Side-chain substitutions in a minibinder for 3-dehydroquinate dehydratase

The target is 3-dehydroquinate dehydratase from Candidatus Pelagibacterales.

Target sequence: MKKIILIDGPNLNLLGKREPEIYGFETLDDIHKLVKSHINEKKYDIETSFFQSNSEGEIVDCIQSSSQTSDGLIINAAGFSHTSVALLDALLAIQIPKIEIHLTNLFKREDFRHHSFISKGVNGVICGFGANSYLLAVDGINKLI

Starting binder sequence: GDDLDDVTVEVEVDEDGNVQVIIFDPDNESVSVQLRPFTDEDGNRIVIFAVADDDDDDDKHRLYIYNVTTKELEVYER

Predicted complex (target, then binder):
Amino acid sequence: MKKIILIDGPNLNLLGKREPEIYGFETLDDIHKLVKSHINEKKYDIETSFFQSNSEGEIVDCIQSSSQTSDGLIINAAGFSHTSVALLDALLAIQIPKIEIHLTNLFKREDFRHHSFISKGVNGVICGFGANSYLLAVDGINKLI
Amino acid sequence: GDDLDDVTVEVEVDEDGNVQVIIFDPDNESVSVQLRPFTDEDGNRIVIFAVADDDDDDDKHRLYIYNVTTKELEVYER
């Protein structure tokens, strides 16, 4: 049984309520249920844990601890994806497989969203599939663990 | 506008050995994402990426798995 942690950054606790035309109508809890169902349907030998925070420091701590508690990491860092040196450094400090995700297509949004700063600290990036970005990330991380 | 849904993807290895995925939108400017390869048990360096295009509302989602060491691309289609 491999353990995968899914980390969701700031404001993702508002999914399903904020700008659903852009971010979708699924809540974060709905997405977590979809992930578990997907793992079961694919018969992956994966156990998941979930963490969401609006605090950069809490996300840093979670990333650091994941190297001892998990076999892989999936992260939607939200706005921190574009700016956070702290998250980038935390990701670089651990050696487990890491995949970054985005709900929206980076190339159709504002110019500042055309760049992921933290991508330099991860092994993969998946963007623009809405909630399916999470499912694809599970498929991808399963190839690396 | 013109509904060209195709994004051209190029993979380059930078001077530090990191992988840069360069995504070209034919109607817009290019966007690049730099990734740090994962080294597997056999020493292969692997990156994974997927980007939705404008017409990606069908039921086919493609995940690209690129082996930097062998220069082989695997396409995982859902």

All structures and binding effects here are computed, and experiments would be needed to confirm them.

The first mutant puts Asp58Pro and Val68Ala on the binder, and its predicted affinity matches that of the starting design, our reference. Both positions lie in loops and make no steady contact with the target before or after, which probably explains the tie. The reference stays.

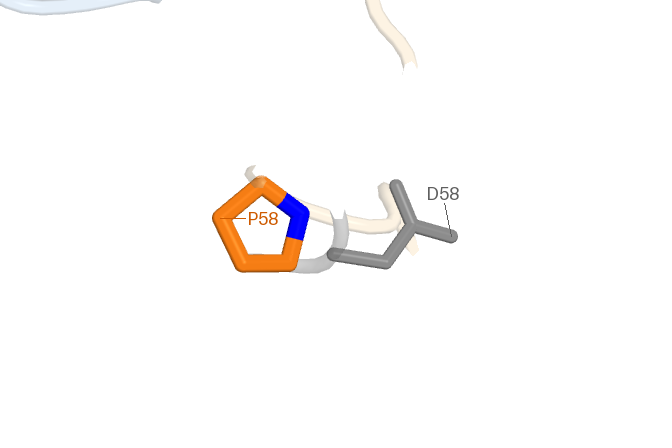
Asp58Pro, with the old side chain gray and the new one orange; target residues, blue in these close-ups, are too distant to appear. In every panel, a dashed line is a polar contact in that particular model; only those that persist from model to model count as bonds in the text.

For Val47Glu with Arg78Lys, predicted binding is much lower, and no reliable bound structure emerges. In the reference, strand residue Val47 only grazes target Asn123, while Arg78, at the binder's tail, rests on target His38. Lysine keeps the positive charge, so the more drastic Val47Glu is the likelier cause, perhaps by unsettling its strand.

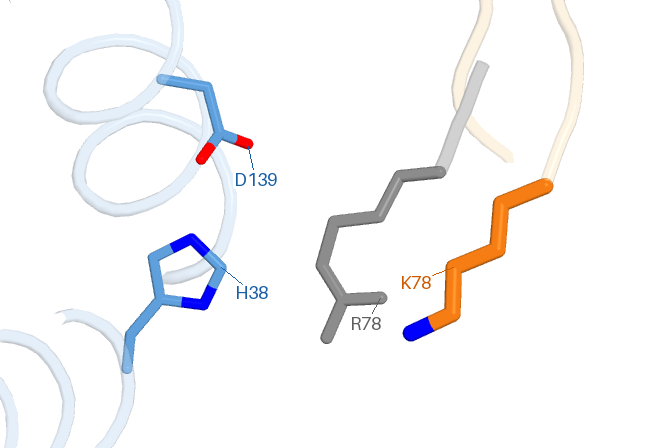
Arg78Lys, laid onto the reference pose, with target His38 and Asp139.

Predicted affinity for the Ile23Val, Asn28Gly and Val51Phe mutant goes up. Binder positions 23 and 28 have no steady target contact in either form. Strand residue Val51 packs against target Phe107 and Cys127, and phenylalanine reaches Val125 as well. Fuller coverage of this hydrophobic patch may help, though the three substitutions are not separated. All are carried into the new reference.

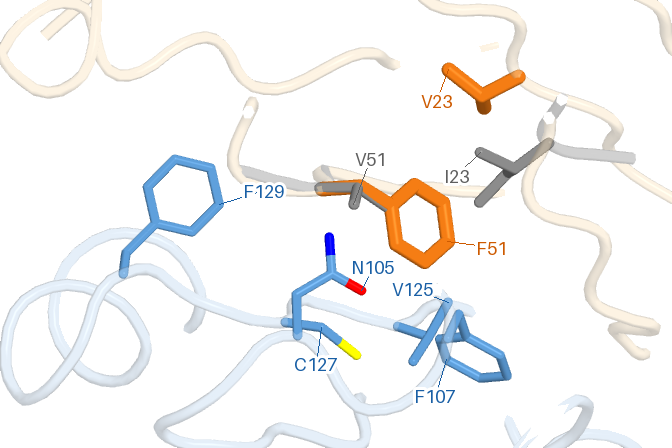
Val51Phe and Ile23Val, with target Phe107, Val125, Cys127 and Phe129.

The modelled interaction between the target and the Ala50Leu, Ile65Glu mutant suffers badly. Leu50 keeps alanine's backbone hydrogen bonds to target Val125 and Cys127 and adds contact with Leu136. On the next strand, Glu65 barely reaches target Lys143, against which isoleucine packed. Binder Glu74 loses its salt bridge to that lysine, and Tyr76 its hydrogen bond to target Lys42. Crowding at 50 or lost packing at 65 could outweigh the contacts gained.

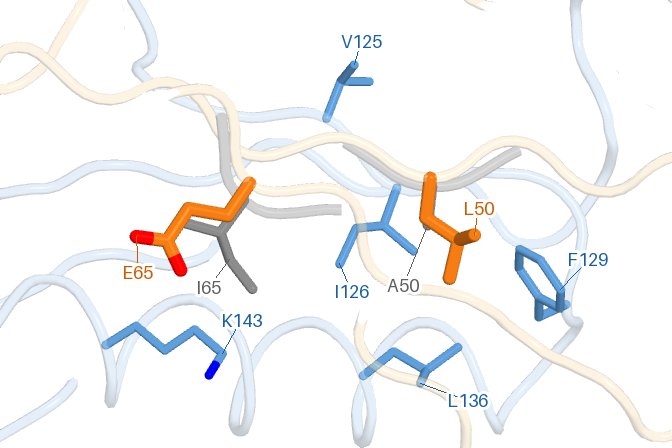
Ala50Leu and Ile65Glu, with target Ile126, Phe129, Leu136 and Lys143.

With Phe38Tyr and Asp53Glu on the binder, predicted affinity is level with the reference, which stays. Either ring at strand position 38 lies against target Pro97, Asn123 and Leu144, so the hydroxyl seems to add little. Neither acid at loop position 53 makes steady contact.

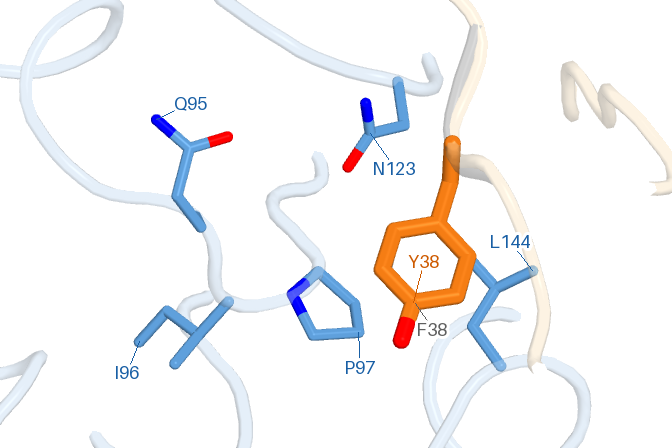
Phe38Tyr, with target Pro97, Asn123 and Leu144.

For Ile48Arg with Ala52Val, predicted binding is far lower, and the binder finds no dependable placement. In the reference, Ile48 pairs its backbone with target Asn123 and Val125 and packs against Gly140 and Leu144. Ala52, just past the strand's end, bonds to the backbone of target Cys127. A charge in the nonpolar site at 48 is a plausible cause, but branching at 52 may contribute.

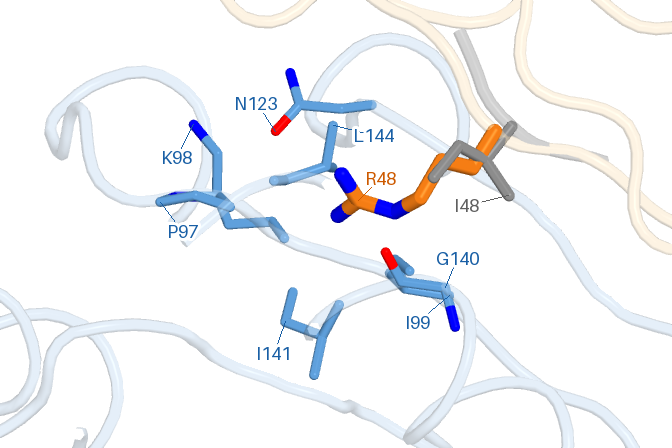
Ile48Arg, laid onto the reference pose, with target Ile99, Asn123, Gly140 and Leu144.

Predicted affinity for the Arg36Val, Tyr76Ile mutant stays about the same. In its loop, Val36 trades arginine's packing on target Leu92 for Gly121 and Val122, and keeps the backbone hydrogen bonds to Val122 and Asn123. On the last strand, Ile76 gives up tyrosine's hydrogen bond to target Lys42 and its packing on Asp139. A gain and a loss may be cancelling. Neither substitution is kept.

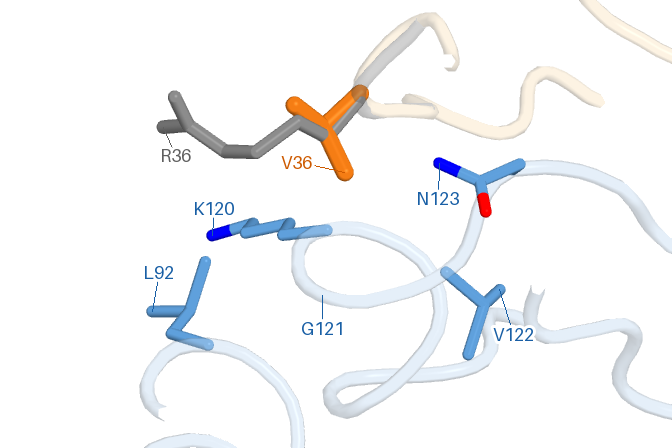
Arg36Val, with target Leu92, Gly121, Val122 and Asn123.

The computed interaction with the Leu35Phe, Ala52Leu mutant suffers. Strand residue 35 stays against target Val122, Gly124 and Val125 but exchanges Ser119 for Asn123. Leu52 keeps alanine's contacts and adds a backbone hydrogen bond to target Asn105. The contacts do not explain the decline, though either larger side chain may fit awkwardly.

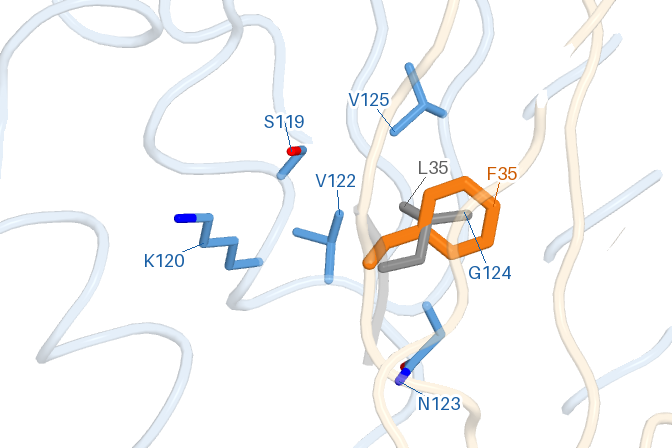
Leu35Phe, with target Ser119, Val122, Asn123 and Val125.

Arg36Pro, Phe51Val and His61Met on the binder decrease predicted affinity relative to the reference. Proline has no amide hydrogen to donate, and the backbone bond from position 36 to target Val122 disappears, as do those from binder Gln34 to target Ser119 and Lys120. Val51 also loses target Val125, and Met61 loses Leu136. Disrupted backbone bonding is a reasonable suspect among these changes.

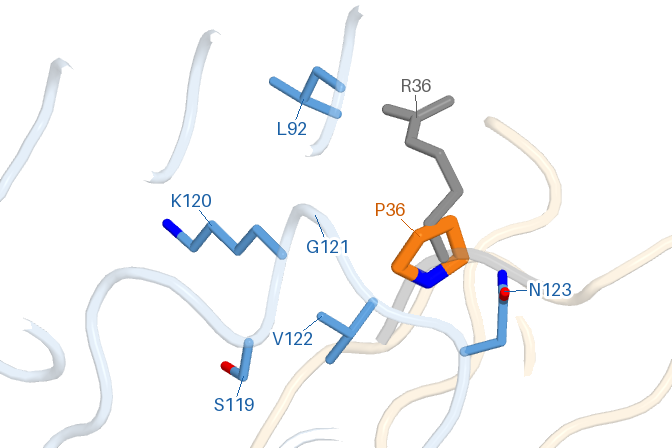
Arg36Pro, with target Ser119, Lys120, Val122 and Asn123.

For Phe49Trp, Phe51Met and His61Met, predicted binding is steady, and the reference stands. Either ring at strand position 49 only brushes target Val125. Met51 touches the hydrophobic patch more lightly than phenylalanine, while Met61 keeps histidine's loop contacts with target Phe129, Asn132 and Leu136. Close packing by a ring at 51 thus appears dispensable here.

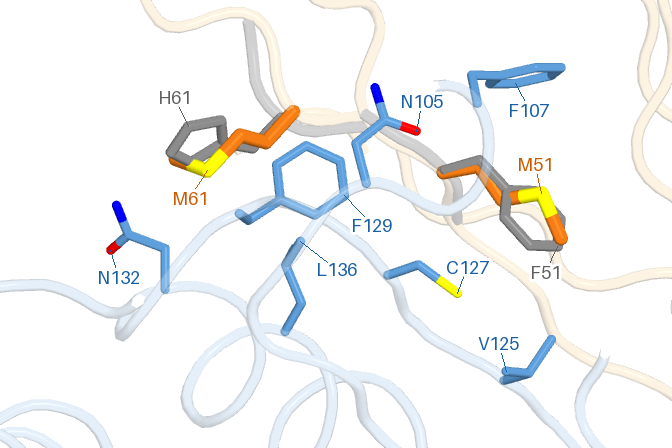
Phe51Met and His61Met, with target Phe107, Val125, Phe129 and Leu136.

Predicted affinity for the Val33Arg, Ile48Tyr and Tyr76His mutant goes down sharply. Arg33 leaves target Val125 for His114, His115 and Ser116. Tyr48 keeps its backbone pairing but packs on target Ile99 and Ile126 in place of Leu144, and His76 loses the bond to Lys42. Both arginine and tyrosine at 48 have now accompanied large losses, suggesting a site suited to a compact aliphatic group, although neither is tested alone.

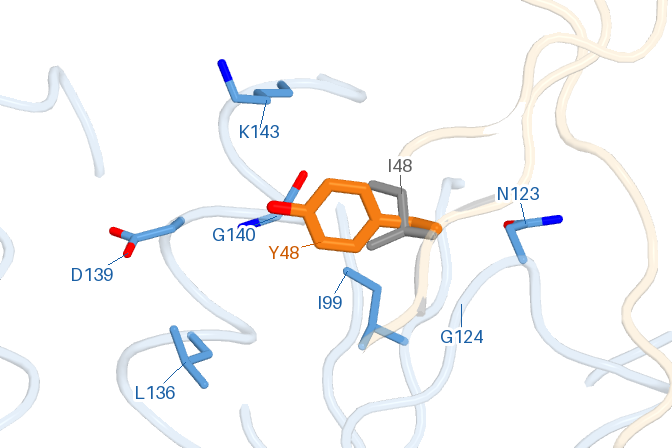
Ile48Tyr, with target Ile99, Asn123, Gly140 and Lys143.

The modelled interaction with the Val47His, Tyr76Asn mutant suffers severely, and no trustworthy complex forms. Tyr76 normally contacts target Lys42 and Asp139, but an earlier mutant tolerates its removal. Suspicion therefore falls again on Val47. It hardly touches the target, so its role may be structural: branched valine favors strand geometry and could support the pairing of its neighbor Ile48.

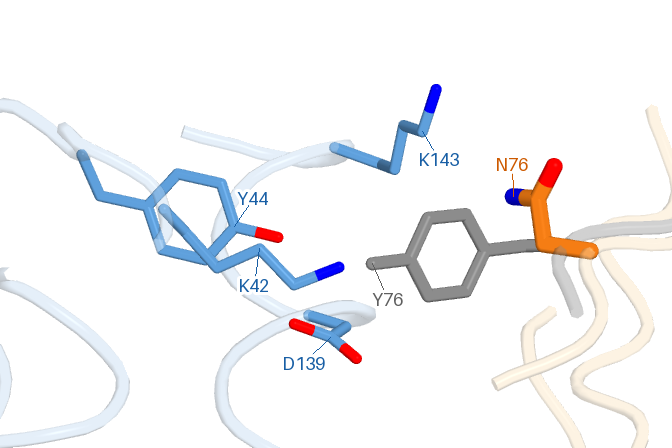
Tyr76Asn, with target Lys42, Tyr44, Asp139 and Lys143.

Phe51Val and Arg78Gln on the binder leave predicted affinity matched to the reference, which is retained. Val51 gives up target Val125. In this reference Arg78 bonds to target Asn132 and packs on Leu135 and Leu136; glutamine keeps Asn132 and Leu136 and adds hydrogen bonds to Lys42 and Asp139. These may offset the smaller residue at 51, or phenylalanine may simply matter little.

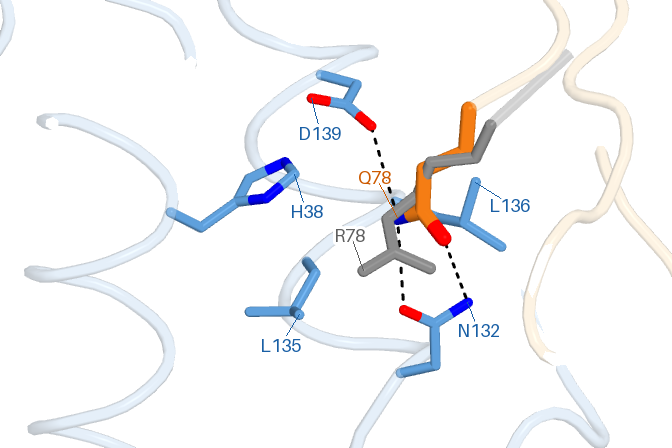
Arg78Gln, with target His38, Asn132, Leu136 and Asp139.

For Leu35Ile, Glu74Lys and Tyr76Leu, predicted binding holds steady. Ile35 covers less of the target than leucine, touching Asn123 and Val125. On the last strand, Lys74 loses the salt bridge to target Lys143, and Leu76 the hydrogen bond to Lys42. These polar contacts seem to be worth little, perhaps because water competes for them. The reference is unchanged.

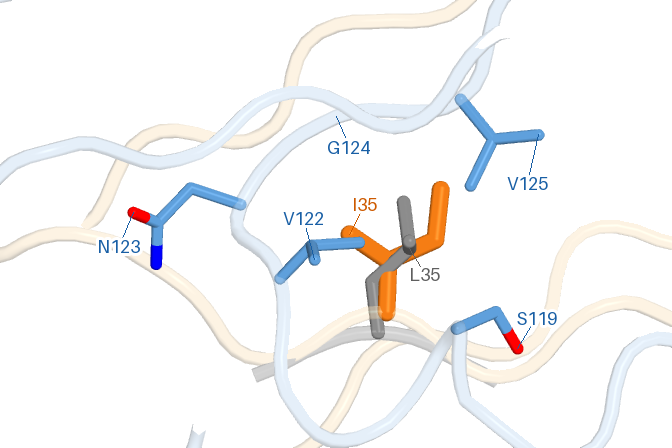
Leu35Ile, with target Ser119, Val122, Asn123 and Val125.

Predicted affinity for the Arg36Val, Val68Ala mutant goes up. Val36 again packs on target Gly121 and Val122 instead of Leu92 with its backbone bonds intact, this time with Tyr76 in place. Position 68 remains out of contact, and Val68Ala was part of a neutral mutant earlier. The short nonpolar side chain at 36 is thus the likelier source of the gain. Both substitutions join the reference.

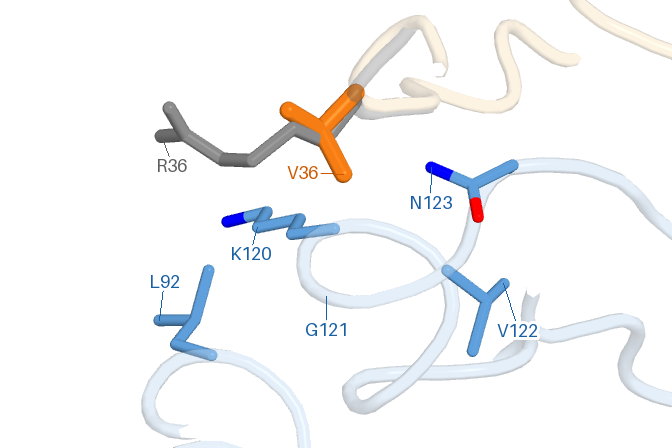
Arg36Val, with target Leu92, Gly121, Val122 and Asn123.

The computed interaction with the Asp56Asn, Leu63Lys mutant suffers. Loop position 56 makes no steady contact either way. Strand residue Leu63 packs on target Ile126 and Asp139, whereas lysine touches only Leu136 and forms no salt bridge with the aspartate. Binder His61 and Tyr76 lose contacts too, suggesting that a charge here disturbs the surrounding packing.

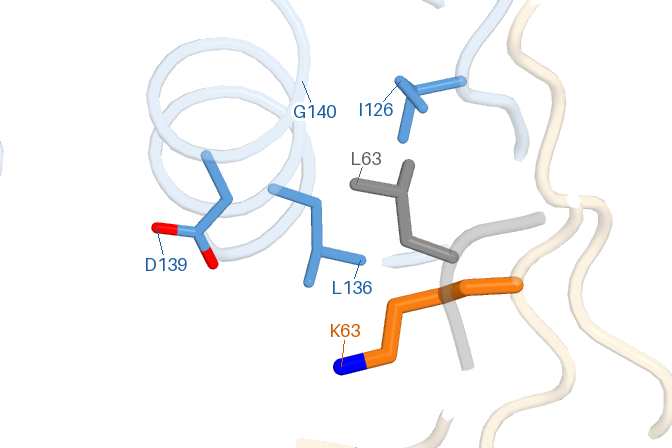
Leu63Lys, with target Ile126, Leu136 and Asp139.

With Asp53Tyr, Tyr76Gln and Arg78Tyr on the binder, predicted affinity matches the reference, and none is adopted. Position 53 now bonds to target Asn105 through its backbone, whichever side chain it carries. Gln76 bonds to target Lys143 in place of Lys42, and Tyr78 exchanges Leu135 for Asp139. The binder's tail seems to accommodate several arrangements.

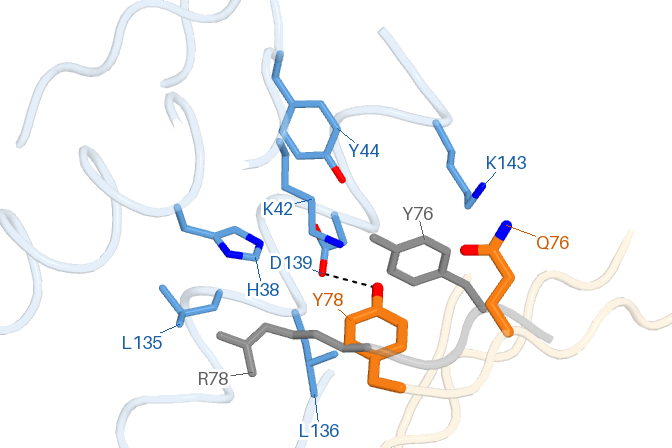
Arg78Tyr and Tyr76Gln, with target Lys42, Leu136, Asp139 and Lys143.

For Val23Thr, Val33Leu and Phe38Tyr, predicted binding is lower. In the current reference, strand residue Val23 packs on target Leu106 and Phe107, whereas the more polar threonine only grazes Phe107. Leu33 gains packing on target Phe107 and Val125, and Tyr38 again keeps phenylalanine's contacts. Lost hydrophobic contact at 23 may be the cause, though crowding by Leu33 is also possible.

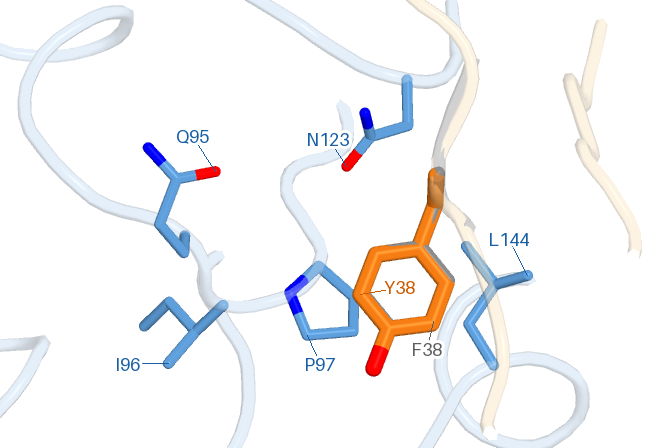
Phe38Tyr, with target Pro97, Asn123 and Leu144.

The best design overall carries Ile23Val, Asn28Gly, Arg36Val, Val51Phe and Val68Ala. It is predicted to bind better than the start, with a confidently modelled interface.

Final binder sequence: GDDLDDVTVEVEVDEDGNVQVIVFDPDGESVSVQLVPFTDEDGNRIVIFAFADDDDDDDKHRLYIYNATTKELEVYER

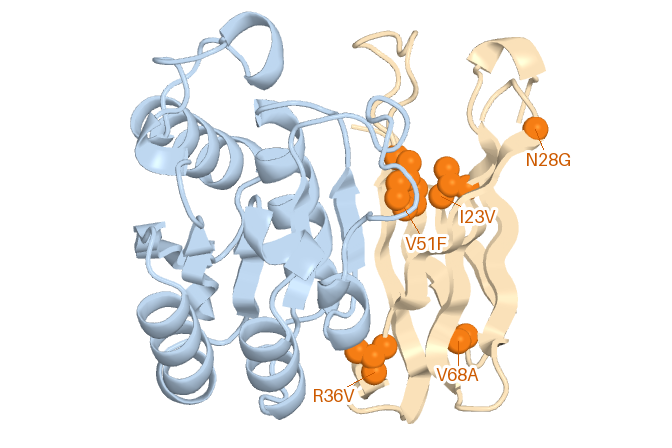
The final complex, with the target pale blue, the binder pale orange and the substituted side chains as orange spheres.

The predictions favor a binder that pairs with the target's backbone. Binder positions 48, 50 and 52 hydrogen-bond to target Asn123, Val125 and Cys127, while 34 and 36 hold the stretch from Ser119 to Asn123. Around this frame they favor nonpolar side chains of fitting size: isoleucine at 48, alanine at 50 and 52, leucine or isoleucine at 35, valine at 36 and 47, leucine at 63, isoleucine at 65 and an aromatic ring at 38. Hydrophobic residues at 23, 31 and 51 cover the target patch around Leu106 and Phe107. Binder positions 53, 74, 76 and 78 appear more permissive.

Since every mutant combines substitutions, the cautions are inferences. The predictions argue against charge at 48, 63 or 65, extra bulk at 48, 50 or 52, polar replacements at 23 or 47, and proline at 36, where the backbone needs to donate a hydrogen bond.